# Mutations in a nanobody against a PIN family toxin

The target was the putative toxin-antitoxin system toxin component, PIN family, from Candidatus Kerfeldbacteria.

Target sequence: MQRIILDTNVLVDGVQDENSHTYRIISLCIEGRVQAVLSHPIKKENDLLARQLINDEEYLNIIDDYYDSADLIQVKNKTHIIEDDREDDKFIQAALDGNVNVIISSDHHLLDIGEFQNVKIMSPQEYWNYYKSQNGEEHEEWQEWLQGIGIQ

Starting nanobody, numbered sequentially along the chain: QVQLQESGGGLVQAGGSLTLSCAVSGLTFRIILAGWFRQAPGKEREFVAAIIGPRDRTYYTDSVKGRFTISRDNAKNTVFLQMNSLKPEDTAVYYCAASTDYLQFRAREESAYDYWGQGTQVTVSS

Predicted complex (target, then binder):
């Protein structure tokens, strides 16, 4: 099962848009198809921004379900590879100590890294496409869409 | 192959109680959303109750709220519907349904459910 980290802005913005790739990725985590990973610093940032920026309790409920699905790990390394943004070092550090496969972000500082120590960095759209390619035709929504437009 | 099997239906007097059970087998992934729907003779199938995990939030149609309770036992892959204070209007075939998808905003919709049981008859006499 893949282990992932979501960037905070991706989580908060994406949870509020039911049609977003991020919303689908959060749903995969809650469903137990993908393992979300958090560290204490990441969870603290997630919760602070979610409570500040999200007014609808139903979206906050989704974030609570996401937290319940996550593997909360302790970070011990002090790796620094982001040239201009120390706030993003927490995602790198958690990925290394959490045995994470992918960091999902829209931040160009992270995306420009591409990959480090077998940790890939992807946009939400890139990860969704990657997930589908690894799981083939198993996603029922994709198959229903294809049938609805007559492609087989 | 995923199979849902309802049990616990039957004939009961008005004011009585029944517990419906739905045993789920053959799933590769855990059930995230489970629900009960019912179809009375000559009517369209309607939503009754749903439960969505991991925190087991519940939803009910207005006519059963306070009388019916949906629950589940994840260790046994079983969904329950406790029906109290039954009325003749509750007479229907009751269907268990399930999904492995997290569809919080669609829990009342038949299209949210991928797996369906064959139904169990509940008859409430006056």
């Amino acid at each position: 099962m893949q282990r992932i980290i979501l960037d905070t802005n991706v989580l908060v913005d994406g949870v509020q848009d039911e049609n977003s790739h991020t919303y689908r990725i959060i749903s995969l985590c809650i469903e137990g198809r993908v393992q979300a990973v958090l560290s204490h610093p990441i969870k603290k940032e997630n919760d602070l921004l979610a409570r500040q920026l999200i007014n609808d309790e139903e979206y906050l409920n989704i974030i609570d379900d996401y937290y319940d699905s996550a593997d909360l790990i302790q970070v011990k390394n002090k790796t620094h590879i982001i040239e201009d943004d120390r706030e993003d070092d927490k995602f790198i550090q958690a990925a290394l100590d959490g045995n994470v496969n992918v960091i999902i972000s829209s931040d160009h500082h992270l995306l420009d890294i591409g990959e480090f120590q077998n940790v890939k960095i992807m946009s939400p759209q890139e990860y969704w496409n990657y997930y589908k390619s690894q799981n083939g035709e198993e996603h029922e929504e994709w198959q229903e869409w294809l049938q609805g437009i007559g492609i087989q | 192959q995923v199979q849902l099997q309802e049990s616990g239906g039957g004939l009961v007097q008005a004011g009585g109680s029944l517990t419906l059970s739905c045993a789920v087998s053959g799933l590769t992934f855990r059930i995230i959303l489970a629900g009960w729907f019912r179809q009375a003779p000559g009517k369209e199938r309607e939503f009754v109750a749903a439960i969505i995990g991991p925190r087991d939030r519940t939803y009910y149609t207005d006519s059963v709220k306070g009388r019916f309770t949906i629950s589940r036992d994840n260790a046994k892959n079983t969904v329950f519907l406790q029906m109290n204070s039954l009325k003749p209007e509750d007479t229907a075939v009751y269907y268990c349904a399930a999904s492995t998808d997290y569809l919080q905003f669609r829990a009342r919709e038949e299209s949210a459910y991928d797996y369906w049981g064959q139904g169990t008859q509940v008859t409430v006499s006056s």

All structures and effects on binding were computed predictions, presumably reasonable but not measured.

## 1. F29Y+R55K

Nanobody F29 in CDR1 lay against target R33, while R55 in CDR2 rested on target D64 and formed salt bridges with D64 and D68. The double mutant was predicted to bind worse than the starting design, which remained the baseline. Y29 kept the R33 contact, and K55 still touched D64 but made no salt bridge. Lysine's shorter reach may have been responsible, although the mutations were not tested separately.

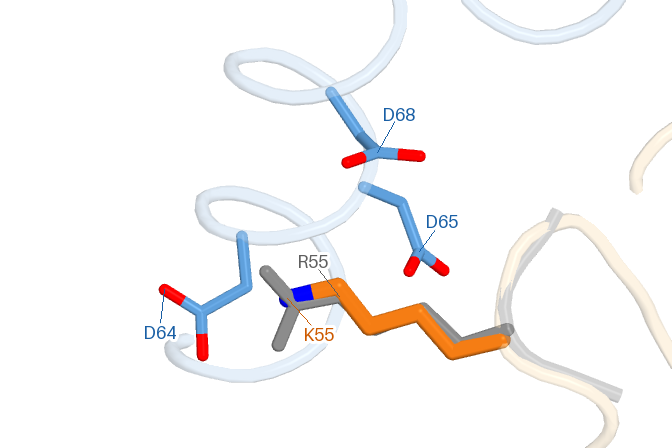
R55K beside target D64, D65 and D68, with the old side chain gray, the new one orange and target residues blue. Each close-up shows one of several predicted models, with close polar atoms joined by dashes; the text follows the consensus of the predictions, so the two can differ.

## 2. Y102W

Y102 in CDR3 nestled among target helix residues S27, I30, E31, I62 and D65, hydrogen bonding to D65 through its hydroxyl and to E31 through its backbone. With tryptophan, the modelled interaction got much weaker. The mutant could not be placed reliably on the target, perhaps because the larger ring did not fit this site.

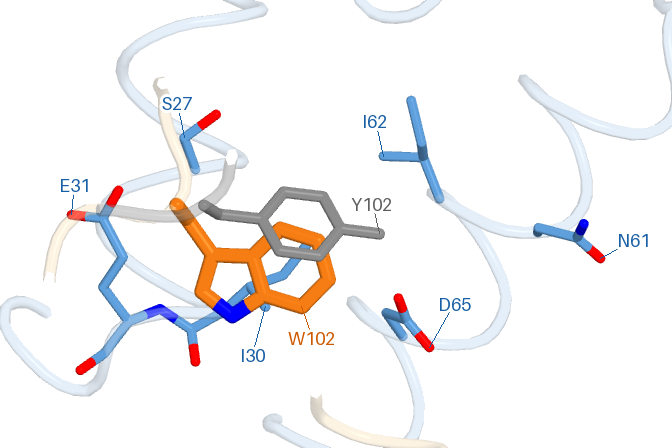
Y102W overlaid on the baseline pose, with target S27, I30, E31, I62 and D65.

## 3. P54K+R55N

In CDR2, P54 touched target D65, next to the salt bridges from R55 to target D64 and D68. Changing both was predicted to impair binding. K54 contacted target D68 and S69 and made a backbone hydrogen bond to D65, while N55 hydrogen bonded to D65 and D68. These contacts apparently did not make up for losing the salt bridges, the rigidity of proline, or both.

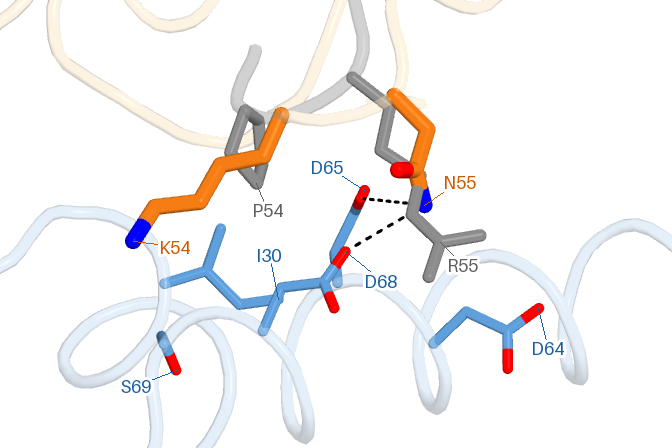
P54K+R55N with target D64, D65, D68 and S69.

## 4. R55H

This mutation changed only nanobody R55, the partner of target D64 and D68. The mutant was predicted to bind far worse. No dependable binding arrangement emerged. Histidine is shorter than arginine and mostly uncharged at neutral pH, so it probably could not bridge the aspartates.

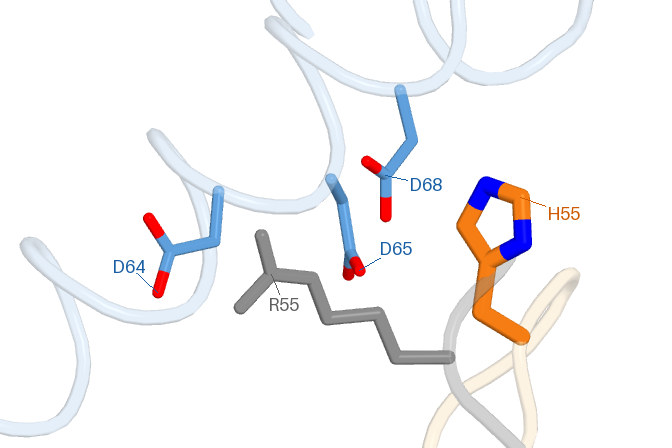
R55H with target D64, D65 and D68.

## 5. Q104L

Q104 in CDR3 hydrogen bonded to the backbone of target E58 and leaned on I62. Leucine was predicted to impair binding severely. The nanobody's placement became uncertain, suggesting that a purely hydrophobic side chain could not stand in for a hydrogen bond donor here.

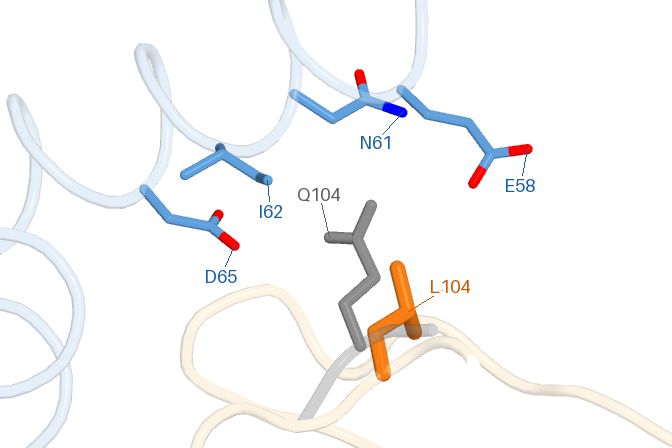
Q104L overlaid on the baseline pose, with target E58, N61, I62 and D65.

## 6. Y102G

Glycine replaced nanobody Y102, whose ring sat between target S27, I30 and E31 on one helix and I62 and D65 on another. The modelled interaction became far weaker, with no well-defined complex. Removing the ring probably left the site empty and may also have loosened CDR3.

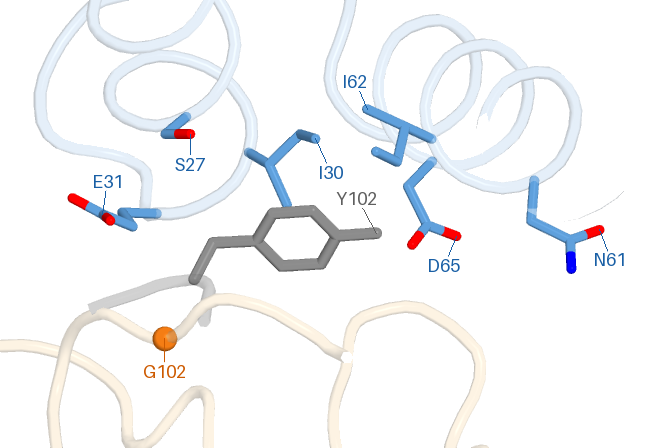
Y102G overlaid on the baseline pose, with target S27, I30, E31, I62 and D65.

## 7. F29R+G53A

Nanobody F29 rested on target R33, and G53 in CDR2 only grazed target I30 and D65. Together, the mutations were predicted to improve binding, and both entered the baseline. R29 stayed against R33 despite their like charges, and A53 had only marginal contact with D65.

These contacts did not explain the gain. Added positive charge may have suited the acidic target, or alanine may have steadied CDR2, but neither mutation could be credited alone.

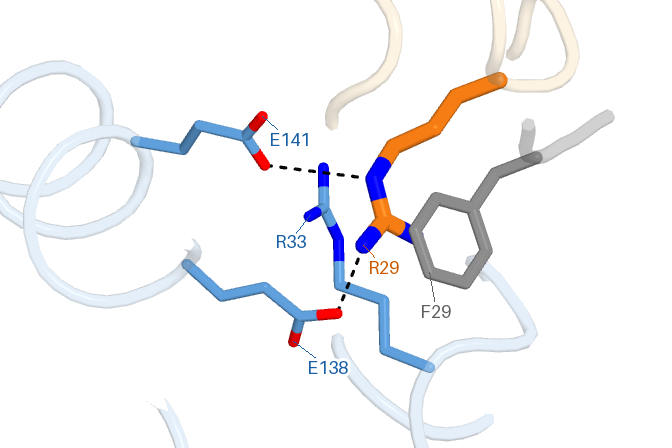
F29R with target R33, E138 and E141.

## 8. D101R

D101 in CDR3 formed a salt bridge with target R33 but also lay near the negative charge of target E31. On reversal of its charge, the modelled interaction got stronger, and D101R was carried forward. R101 merely brushed target E31 and W145. Relief of repulsion from the acidic surface therefore seemed a likelier cause than new packing, and apparently outweighed the lost salt bridge.

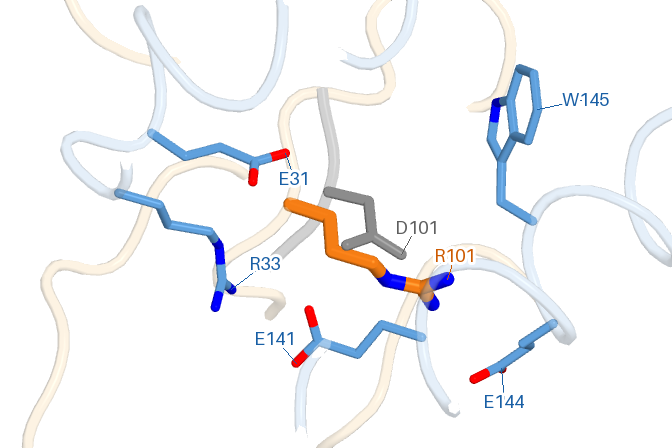
D101R with target E31, R33, E141, E144 and W145.

## 9. R55V

In the updated baseline, nanobody R55 lay against target D64 and D68 and formed salt bridges with both. The valine mutant was predicted to bind much worse, and its contacts could not be assigned with confidence. A short, nonpolar side chain presumably offered the carboxylates nothing in place of arginine's charge.

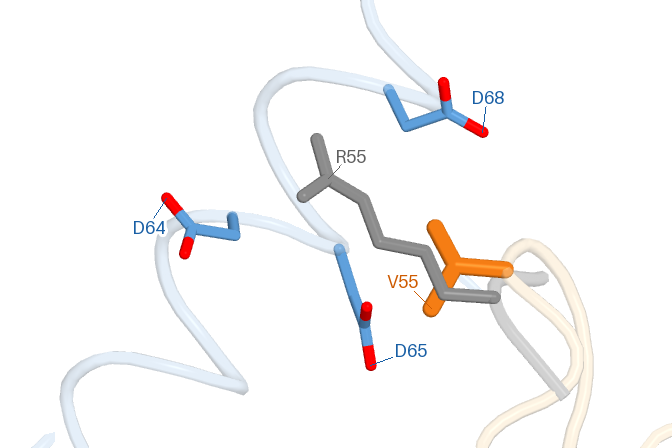
R55V with target D64, D65 and D68.

## 10. R106Y

R106 in CDR3 had no consistent contact with the target. Tyrosine left predicted binding about the same and was not retained. Y106 reached target I149, near the C terminus, but this peripheral contact seemed to add little.

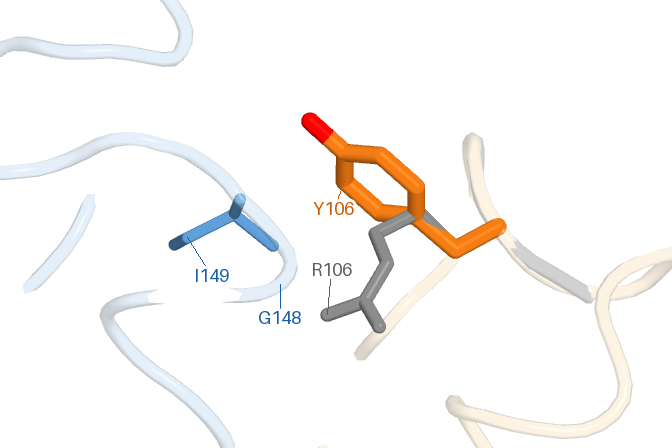
R106Y with target G148 and I149.

## 11. R55Y

Tyrosine took the place of nanobody R55, which paired with target D64 and D68. A large impairment of binding was predicted. The nanobody adopted a different pose, in which Y55 hydrogen bonded to target Y59 and the backbone of V15, Q16 and E18, and lay against D17, E18 and Y59. Losing the salt bridges had probably destabilized the original orientation, and the new contacts did not appear to compensate.

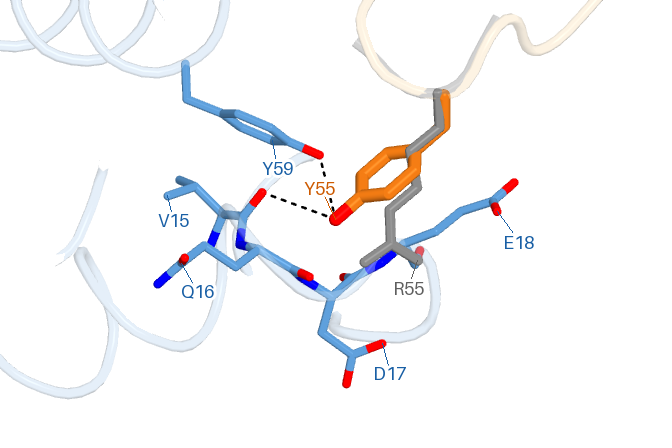
R55Y with the baseline nanobody overlaid on the mutant's pose, beside target V15, Q16, D17, E18 and Y59.

## 12. R55T

Nanobody R55, spanning target D64 and D68, was changed to the small, polar threonine. The modelled interaction got much weaker, and no pose could be trusted. As with the other replacements at this position, the likely problem was the loss of arginine's combination of length and a broad, positively charged tip.

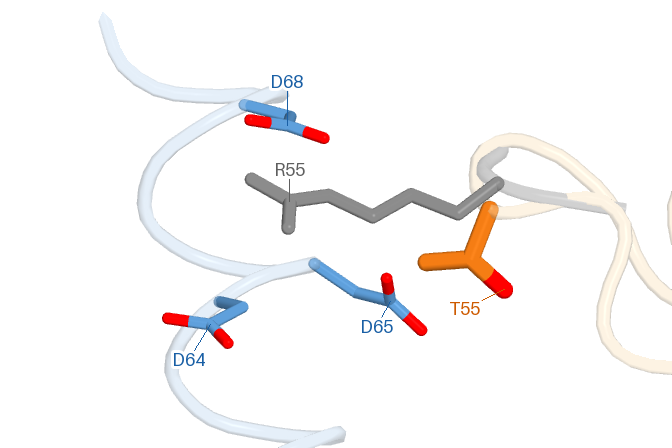
R55T overlaid on the baseline pose, with target D64, D65 and D68.

## 13. Y102F

This mutation removed the hydroxyl through which nanobody Y102 bonded to target D65. The mutant was predicted to bind worse and was set aside. F102 preserved the ring's packing and the backbone hydrogen bond to target E31. However, the bond to D65 disappeared, as did the one from nanobody Q104 to the backbone of target E58. The hydroxyl thus appeared to contribute directly and perhaps to help position the neighbouring part of CDR3.

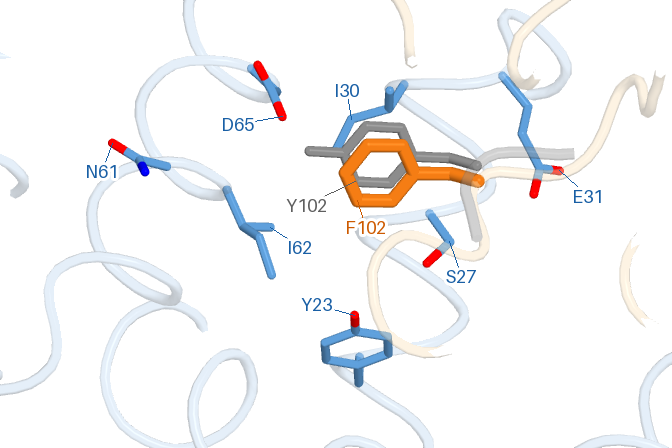
Y102F with target S27, I30, E31, I62 and D65.

## 14. Y102I

Isoleucine replaced nanobody Y102, whose target contacts included the hydrophobic I30 and I62 and the polar S27, E31 and D65. This was predicted to impair binding greatly, leaving the geometry of the complex unresolved. Given the milder loss with phenylalanine, the site seemed to favor a flat ring of that size over hydrophobicity alone.

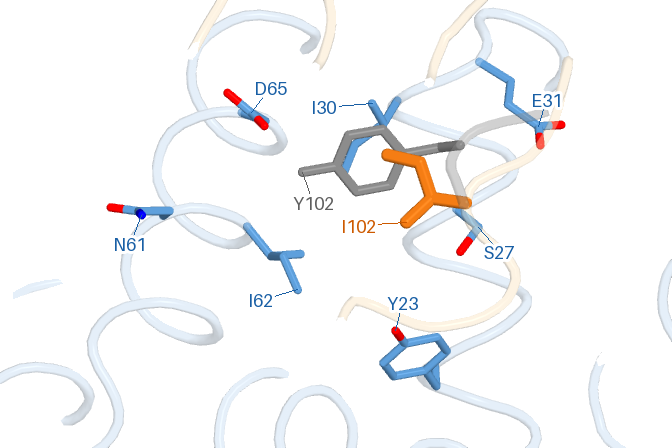
Y102I with target S27, I30, E31, I62 and D65.

## 15. I32V

I32 in CDR1 sat against target E31. Shortening it to valine left the modelled interaction essentially unchanged, and the baseline kept isoleucine. V32 still contacted E31, so the extra carbon was probably dispensable.

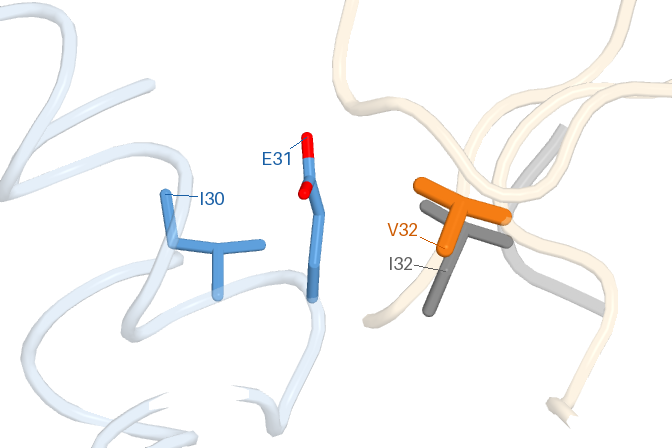
I32V with target I30 and E31.

## 16. Q104Y

In the baseline, nanobody Q104 donated a hydrogen bond to the backbone of target E58. The tyrosine mutant was predicted to bind better and became the baseline. Y104 hydrogen bonded to target E58 and N61 and lay along E58, N61 and I62. Unlike leucine, tyrosine could keep a polar link while spreading a ring over the helix, which plausibly explained their opposite effects.

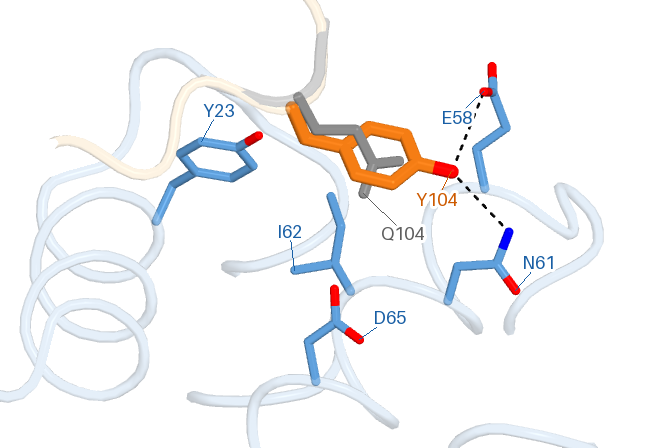
Q104Y with target Y23, E58, N61, I62 and D65.

## 17. R29E+Y102E

Nanobody R29 touched the similarly charged target R33, while Y102 filled the site between the target helices and bonded to E31 and D65. With glutamate at both positions, the modelled interaction was far weaker and gave no credible pose, so neither mutation was kept. E102 would have placed a negative charge near E31 and D65 while removing the ring. This was a plausible cause given the other Y102 mutants, but the effect of R29E was not isolated.

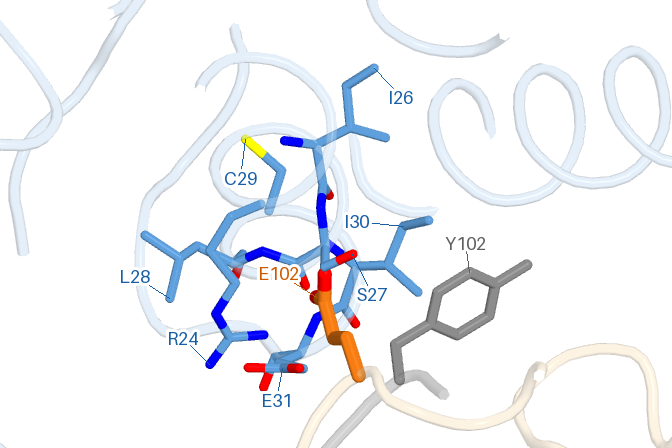
Y102E overlaid on the baseline pose, with target R24, S27, I30 and E31.

## Final design and what the predictions favored

The best design was F29R+G53A+D101R+Q104Y. It was predicted to bind far better than the starting nanobody, and its interface was modelled with confidence.

Final sequence: QVQLQESGGGLVQAGGSLTLSCAVSGLTRRIILAGWFRQAPGKEREFVAAIIAPRDRTYYTDSVKGRFTISRDNAKNTVFLQMNSLKPEDTAVYYCAASTRYLYFRAREESAYDYWGQGTQVTVSS

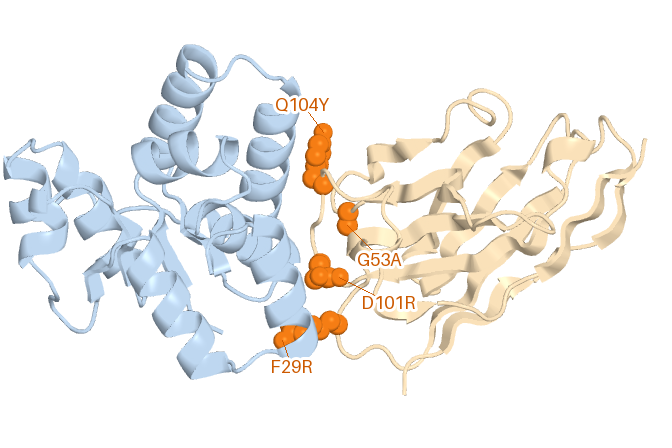
The final complex, with the target pale blue, the nanobody pale orange and side chains that differ from the start as orange spheres.

The predictions favored an aromatic CDR3 laid against the target helices. Nanobody position 102 called for tyrosine, with its ring between target I30 and I62 and its hydroxyl on D65. Position 104 did best with a ring that could also hydrogen bond to target E58 and N61. Nanobody F105 extended this patch to target E18, Y23, E58, Y59 and I62, although it was never varied.

Around this core, the models favored positive charge facing acidic residues. Nanobody position 55 needed arginine to bridge target D64 and D68, and the untested R57 paired with target D65. At nanobody position 101, arginine was preferred to aspartate near target E31. Nanobody R29 and A53 were supported only as a pair, while positions 32 and 106 tolerated the mutations tried without gain.

The predictions argued against enlarging or removing the ring at nanobody position 102 or dropping its hydroxyl, against a purely hydrophobic side chain at 104, and against trading the R55 salt bridges for neutral contacts.